User: The target, a sulfurtransferase from Gammaproteobacteria, ends in a phenylalanine. How does this nanobody meet it?

Target: MTAPFWDLARLDRSRFDPGLFDPEGFLRDPGLWTPALADEMARCLDLNTGAGLSPAHREVLAGCRDFYSRYQRMPTTRAFVKHLGQTLGEPHGSSAALMALFPDTPMRLVALCAGLPKPPNCF

Starting nanobody: QVQLQESGGGLVQAGGSLRLSCAASAALSSFQIVGWYRQAPGKERAAAAAATRRGLTLAADSVKGRFTISRDNAKNTVYLQMNSLKPEDTAVYYCAAQRSAADDKFYWGQGTQVTVSS

Predicted complex (target, then binder):
Amino acid sequence: MTAPFWDLARLDRSRFDPGLFDPEGFLRDPGLWTPALADEMARCLDLNTGAGLSPAHREVLAGCRDFYSRYQRMPTTRAFVKHLGQTLGEPHGSSAALMALFPDTPMRLVALCAGLPKPPNCF
Amino acid sequence: QVQLQESGGGLVQAGGSLRLSCAASAALSSFQIVGWYRQAPGKERAAAAAATRRGLTLAADSVKGRFTISRDNAKNTVYLQMNSLKPEDTAVYYCAAQRSAADDKFYWGQGTQVTVSS
């Protein structure tokens, strides 16, 4: 099972150019991100057991893009959890809440779906 | 402090196999993810294969189907079975681990050399 790993074979090539992504599946240019790209990444990753991005997932992605825009770098997991708590409120400020939405490797999954660079200290 | 100790590296002919071991000084269940990075000459260190606490495995496309990660919780040891080895697999292989999503610290082993001759 390879669920958290990007699989270019599943990409809808009529809608998305594989060249937009690096070998690990991260979008090369964050400025080319769209909500449709996020949905496609979630589909390719079989996120939420195939159900895709919920409103809660989308809030987390927006939070990460806000962090990136504000600080010009990707957060560590701890910094991101703190950021979510400060911007979305207390329930969002826990790693348990984050892992419920993006399991196992939460920052990797968030970065892939949010069209952002590979986070620090992640597989 | 967590210690990771690799073993099993060496010289092997193309098409051959090796099994790398990584012994951890703490219970494997205390890590969210444990796995292997490799660094080929002149290249950046890159993830090769990893396993999460719940048994989900990751593998880079270049090793998919050839490398298998497994673990022995009783021995606190994770293994990388490397089959159908190619010269481009030549690298220093590092065991690496993270305790949890909230702890951003990476623990690294010393590295073990794998050399695949043509």
């Amino acid at each position: 099972m390879t669920a958290p790993f990007w699989d270019l074979a599943r990409l809808d090539r009529s809608r998305f150019d594989p060249g937009l992504f690096d070998p690990e599946g991260f979008l090369r240019d964050p400025g080319l991100w769209t909500p449709a790209l996020a949905d496609e990444m979630a589909r390719c990753l079989d996120l939420n057991t195939g159900a895709g991005l919920s409103p809660a997932h989308r809030e987390v992605l927006a939070g990460c893009r806000d962090f990136y825009s504000r600080y010009q770098r990707m957060p560590t997991t701890r910094a991101f959890v703190k950021h979510l708590g400060q911007t979305l409120g207390e329930p969002h400020g826990s790693s348990a809440a984050l892992m419920a939405l993006f399991p196992d490797t939460p920052m990797r999954l968030v970065a892939l779906c949010a069209g952002l660079p590979k986070p620090p200290n992640c597989f | 402090q967590v210690q990771l100790q690799e073993s099993g590296g060496g010289l092997v002919q193309a098409g051959g196999s090796l099994r790398l071991s990584c012994a951890a000084s703490a219970a494997l269940s205390s890590f969210q993810i444990v796995g292997w990075y490799r660094q080929a000459p002149g290249k950046e260190r890159a993830a090769a294969a990893a396993a999460t606490r719940r048994g989900l495995t990751l593998a880079a496309d270049s090793v998919k189907g050839r490398f298998t990660i497994s673990r022995d919780n009783a021995k606190n040891t994770v293994y990388l079975q490397m089959n159908s080895l190619k010269p481009e697999d030549t690298a220093v292989y590092y065991c690496a681990a993270q305790r949890s999503a909230a702890d951003d610290k990476f623990y690294w082993g010393q590295g073990t050399q794998v050399t695949v001759s043509s």

Reply: That residue, target F123, lies against binder I33, Y37, A50 and F106. Nearby, CDR2 meets target D104, while the binder's own D104, in CDR3, reaches target T76 to R78. Numbering is sequential along each chain and follows no antibody scheme. Every structure, gain and loss described here is a computational estimate, not a measurement.

User: Call the best design so far the template, and make each variant from it. Binder T52, in CDR2, rests against target D104. What does T52E do?

Reply: Predicted affinity is lower, and no reliable pose emerges. Placing one carboxylate beside another probably causes repulsion.

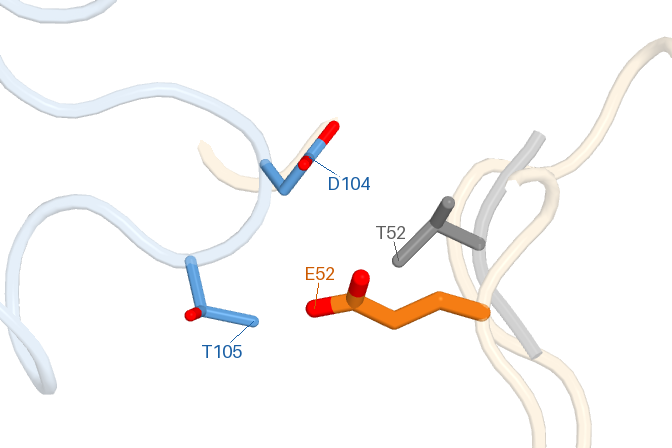
T52E is shown near target D104 and T105, with the old side chain gray, the new one orange and target residues blue. The close-ups each come from a single predicted structure, whose polar contacts are dashed; some don't hold up in repeat predictions, and the text doesn't count them.

User: And T52I, at that same contact?

Reply: The modelled interface improves greatly, and this variant becomes the template. I52 touches both target D104 and T105. Binder R53 takes over from R54 in the salt bridge to target D104, and binder T57 gains a hydrogen bond to the target M1 backbone, although binder A101 loosens its hold on target T77 and M99. Isoleucine keeps threonine's branched shape and adds nonpolar surface, which may seat CDR2 better.

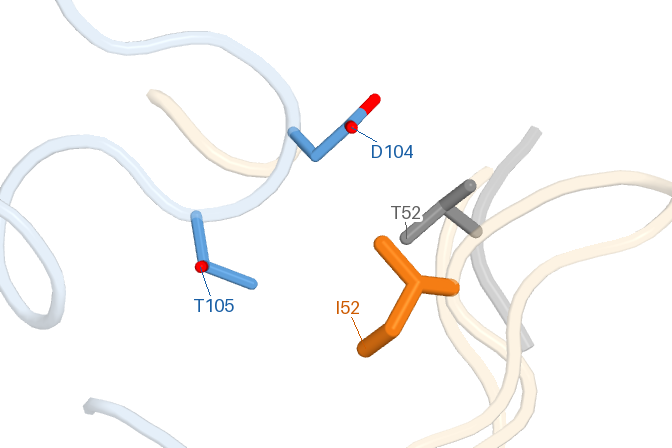
T52I is shown with target D104 and T105.

User: Binder A101, in CDR3, only grazes target T77, M99 and D104 to P106. How does A101L fare?

Reply: It is expected to be a weaker binder. The pose shifts, L101 merely brushes target D104, and binder I52 loses its packing. Leucine may be too large to fit here.

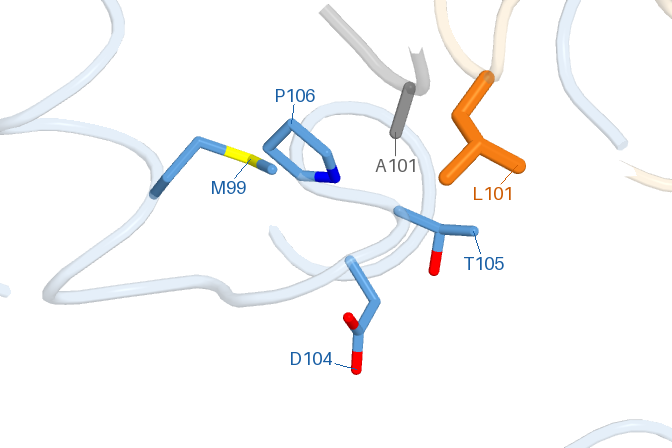
A101L is shown with target M99, D104, T105 and P106.

User: Binder F106, in CDR3, lies against target N121, C122 and F123. What about F106A?

Reply: Predicted affinity is much lower. A106 makes a backbone hydrogen bond with target N121, but the ring's packing is gone. The target's tail seems to need that broad surface to lie on.

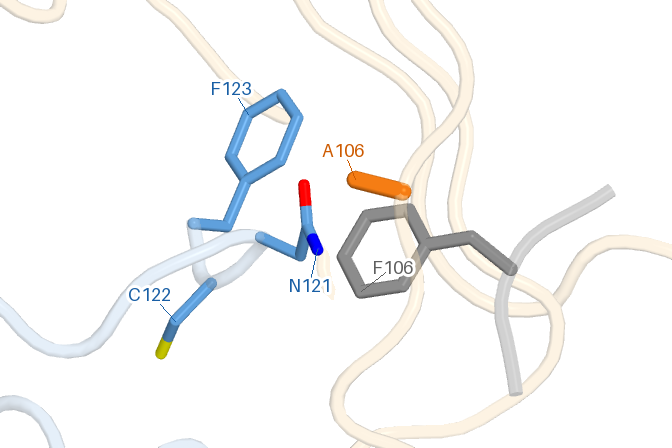
F106A is shown with target N121, C122 and F123.

User: Binder D104 touches target T76 and hydrogen-bonds to the T77 side chain and the backbone of T77 and R78. What happens with D104Y?

Reply: The modelled interface deteriorates sharply, with no dependable pose. A small carboxylate suits backbone amides near the start of a helix, and tyrosine probably cannot reproduce those bonds.

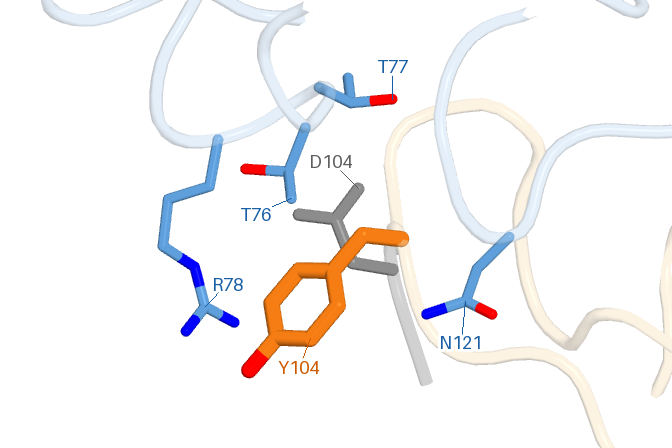
Binder D104Y is shown with target T76, T77, R78 and N121.

User: Binder Q32, in CDR1, makes only faint contact with target D104. What does Q32N give?

Reply: This variant is expected to be a far weaker binder, and its placement is uncertain. The shorter amide may fall out of reach, but so light a contact hardly explains the size of the loss.

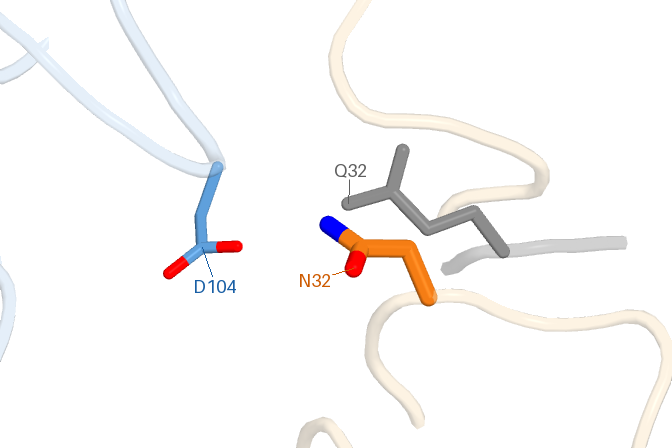
Q32N is shown beside target D104.

User: Back at binder D104, with its bonds to target T77 and R78, what about D104H?

Reply: Predicted affinity is far lower, and the model settles on no clear pose. Histidine can form hydrogen bonds, but it is bulkier and lacks the negative charge, either of which could matter.

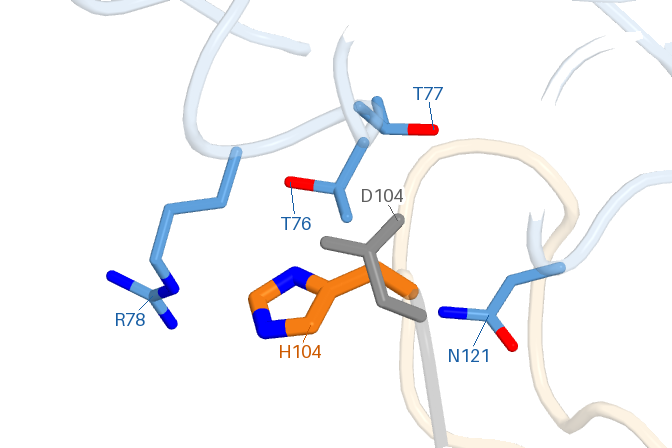
Binder D104H is shown with target T76, T77, R78 and N121.

User: Binder G55, in CDR2, just brushes target M1. How does G55E turn out?

Reply: The modelled interface deteriorates badly. E55 finds no lasting partner, and binder I52, R53 and T57 lose contacts with target T105, D104 and M1, respectively. The loop may depend on a backbone shape that glycine adopts most easily.

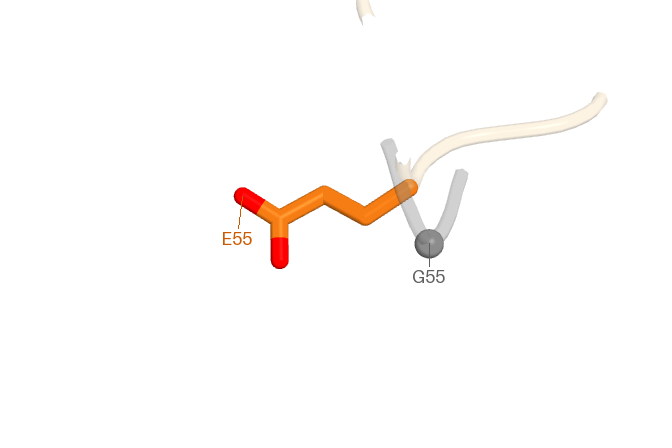
G55E is shown with the old binder laid onto the new pose.

User: And G55S, at the same glycine by target M1?

Reply: Predicted affinity is again much lower. S55 still skims M1, and binder A101 regains a backbone hydrogen bond to target T77, so the contacts don't explain the loss. A need for glycine in the turn would fit both variants.

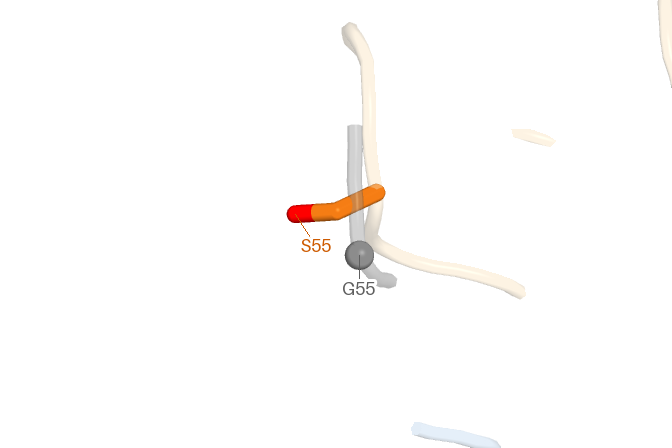
G55S is shown with the old binder laid onto the new pose.

User: Binder A101 sits loosely near target M99 and P106. What does A101V do?

Reply: A weaker binder is expected. V101 does pack against both residues, but hydrogen bonds are lost from binder D104 to target T77 and from binder T57 to target M1. As with leucine, added bulk seems to disturb contacts elsewhere.

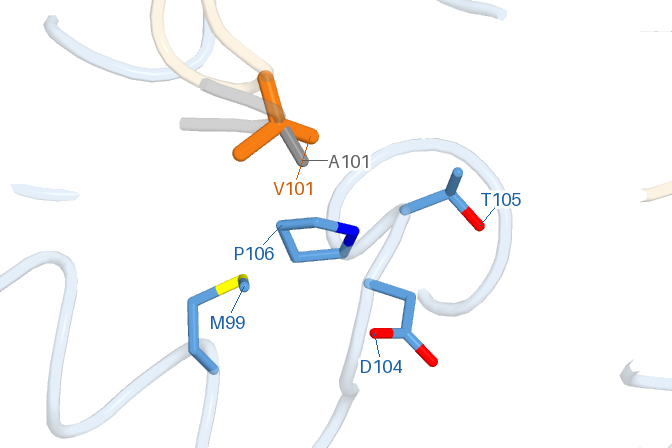
A101V is shown with target M99, D104, T105 and P106.

User: Binder L58, in CDR2, contacts target F5, R108 and F123. What comes of L58F?

Reply: Predicted affinity is higher, so the change joins T52I in the template. F58 packs against target F5 and F123, while binder T57 loses its bond to target M1. An aromatic ring plausibly fits these two phenylalanines better than leucine does.

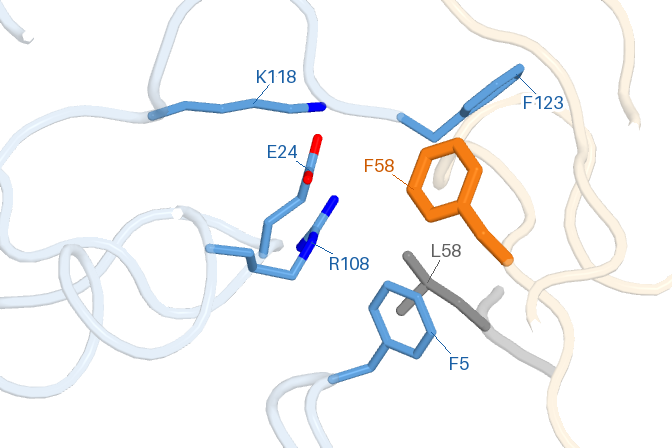
L58F is shown with target F5, E24, R108, K118 and F123.

User: Binder G35, in CDR1, lies at the edge of contact with target F123. What about G35E?

Reply: The modelled interface deteriorates severely, leaving no trustworthy pose. Glutamate probably puts bulk and charge into the space the target's ring needs.

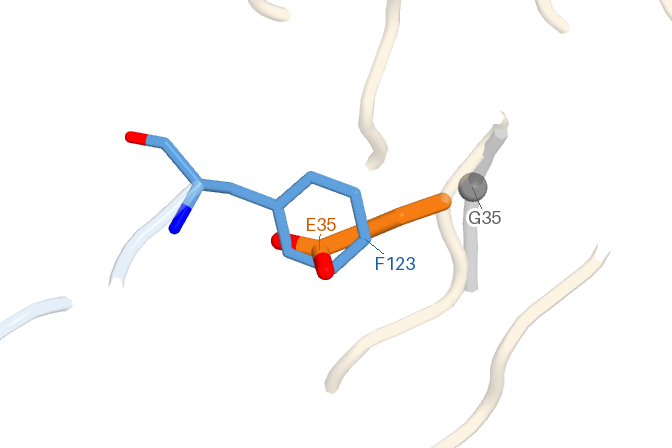
G35E is shown near target F123, with the variant laid onto the earlier design's pose.

User: Binder I33, also in CDR1, presses against target F123. How does I33A fare?

Reply: It is expected to be a much weaker binder. A33 still touches F123, but the salt bridge to target D104 passes from binder R53 back to R54, and binder A102 loses target M99. Isoleucine's bulk may brace the neighbouring loops.

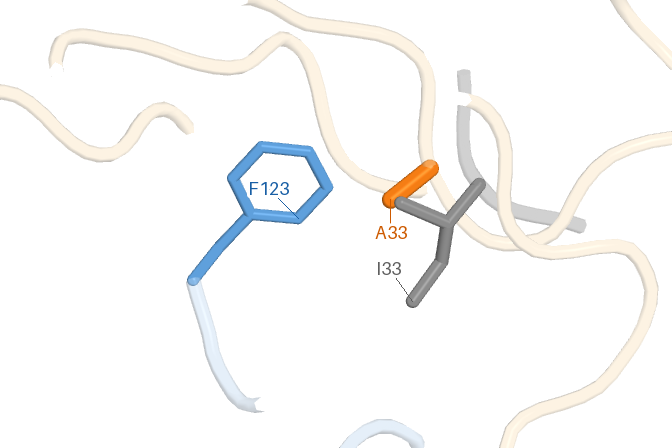
I33A is shown with target F123.

User: What if binder D104, set against target T76 to R78, takes the change D104W?

Reply: Predicted affinity is much lower, with no convincing pose. Tryptophan, tyrosine and histidine together suggest that this spot favors a compact, charged acceptor, though they don't separate size from charge.

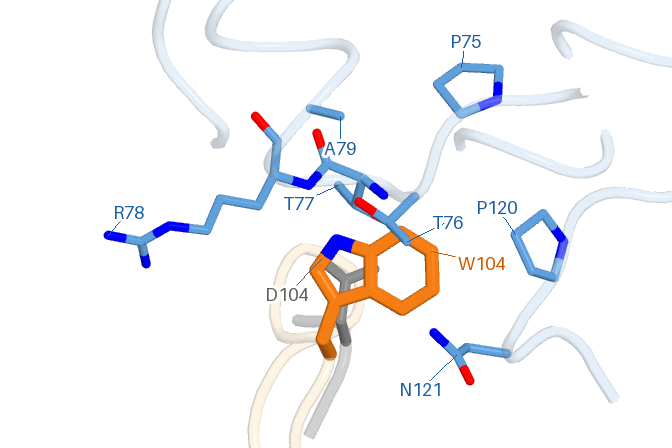
Binder D104W is shown near target P75 to A79, P120 and N121, with the variant laid onto the earlier design's pose.

User: Binder A50, in CDR2, touches target F123. What does A50F do?

Reply: The modelled interface deteriorates greatly. F50 reaches target F5 and F123, but the pose moves, and binder A47, I52 and R53 lose packing against target F123, T105 and D104, respectively. The ring probably overfills a space that alanine leaves open.

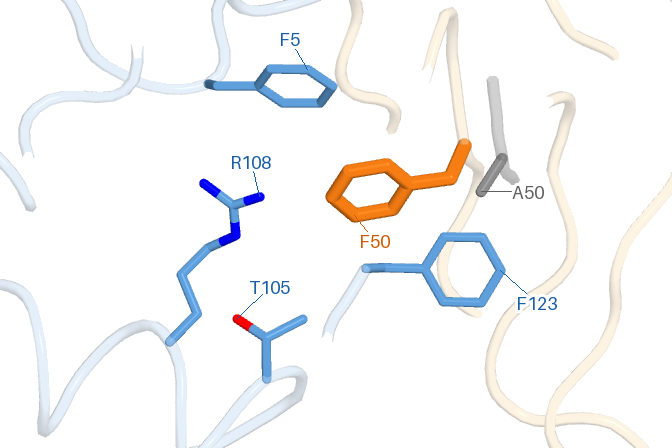
A50F is shown with target F5, T105, R108 and F123.

User: Binder A102, in CDR3, rests on target M99. What about A102V?

Reply: This variant is expected to be a stronger binder and becomes the template. V102 contacts target T77, S95, M99 and P106, while binder F58 trades target F5 for E24. Valine's extra methyl groups appear to fill available room.

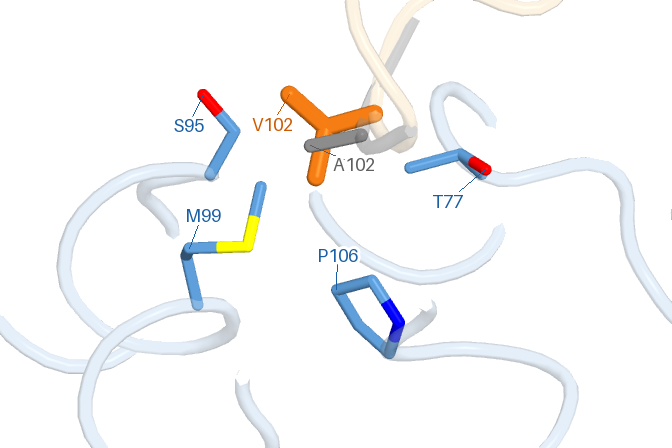
A102V is shown with target T77, S95, M99 and P106.

User: Which design is best overall?

Reply: The one carrying T52I, L58F and A102V. Its predicted affinity is far higher than the starting nanobody's, and its interface is modelled with confidence.

Final nanobody: QVQLQESGGGLVQAGGSLRLSCAASAALSSFQIVGWYRQAPGKERAAAAAAIRRGLTFAADSVKGRFTISRDNAKNTVYLQMNSLKPEDTAVYYCAAQRSAVDDKFYWGQGTQVTVSS

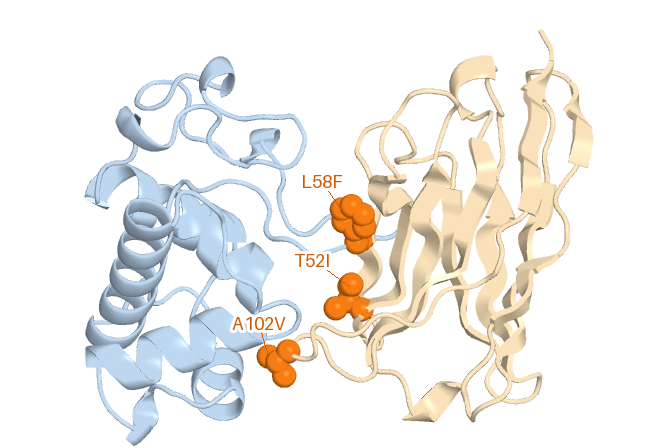
The whole final complex is shown with the target pale blue, the binder pale orange and the side chains that differ from the start as orange spheres.

User: What does this target want from a binder?

Reply: The predictions favor a nonpolar cradle for target F123, built from binder I33, Y37, F58 and F106, with small residues at G35, A47 and A50 apparently leaving room for the ring.

Around target D104 and T105, they favor a branched hydrophobic residue at binder position 52, a salt bridge from R53, and Q32, which in the final model hydrogen-bonds to the target D104 backbone. Glycine is preferred at binder position 55, probably for the loop's shape.

In CDR3, they favor aspartate at 104 to bond with target T77 and R78, valine at 102 against target M99 and P106, and a small alanine at 101.

They argue against trimming binder Q32, I33 or F106, placing glutamate at 35, 52 or 55, enlarging A50 or A101, and exchanging binder D104 for an aromatic ring.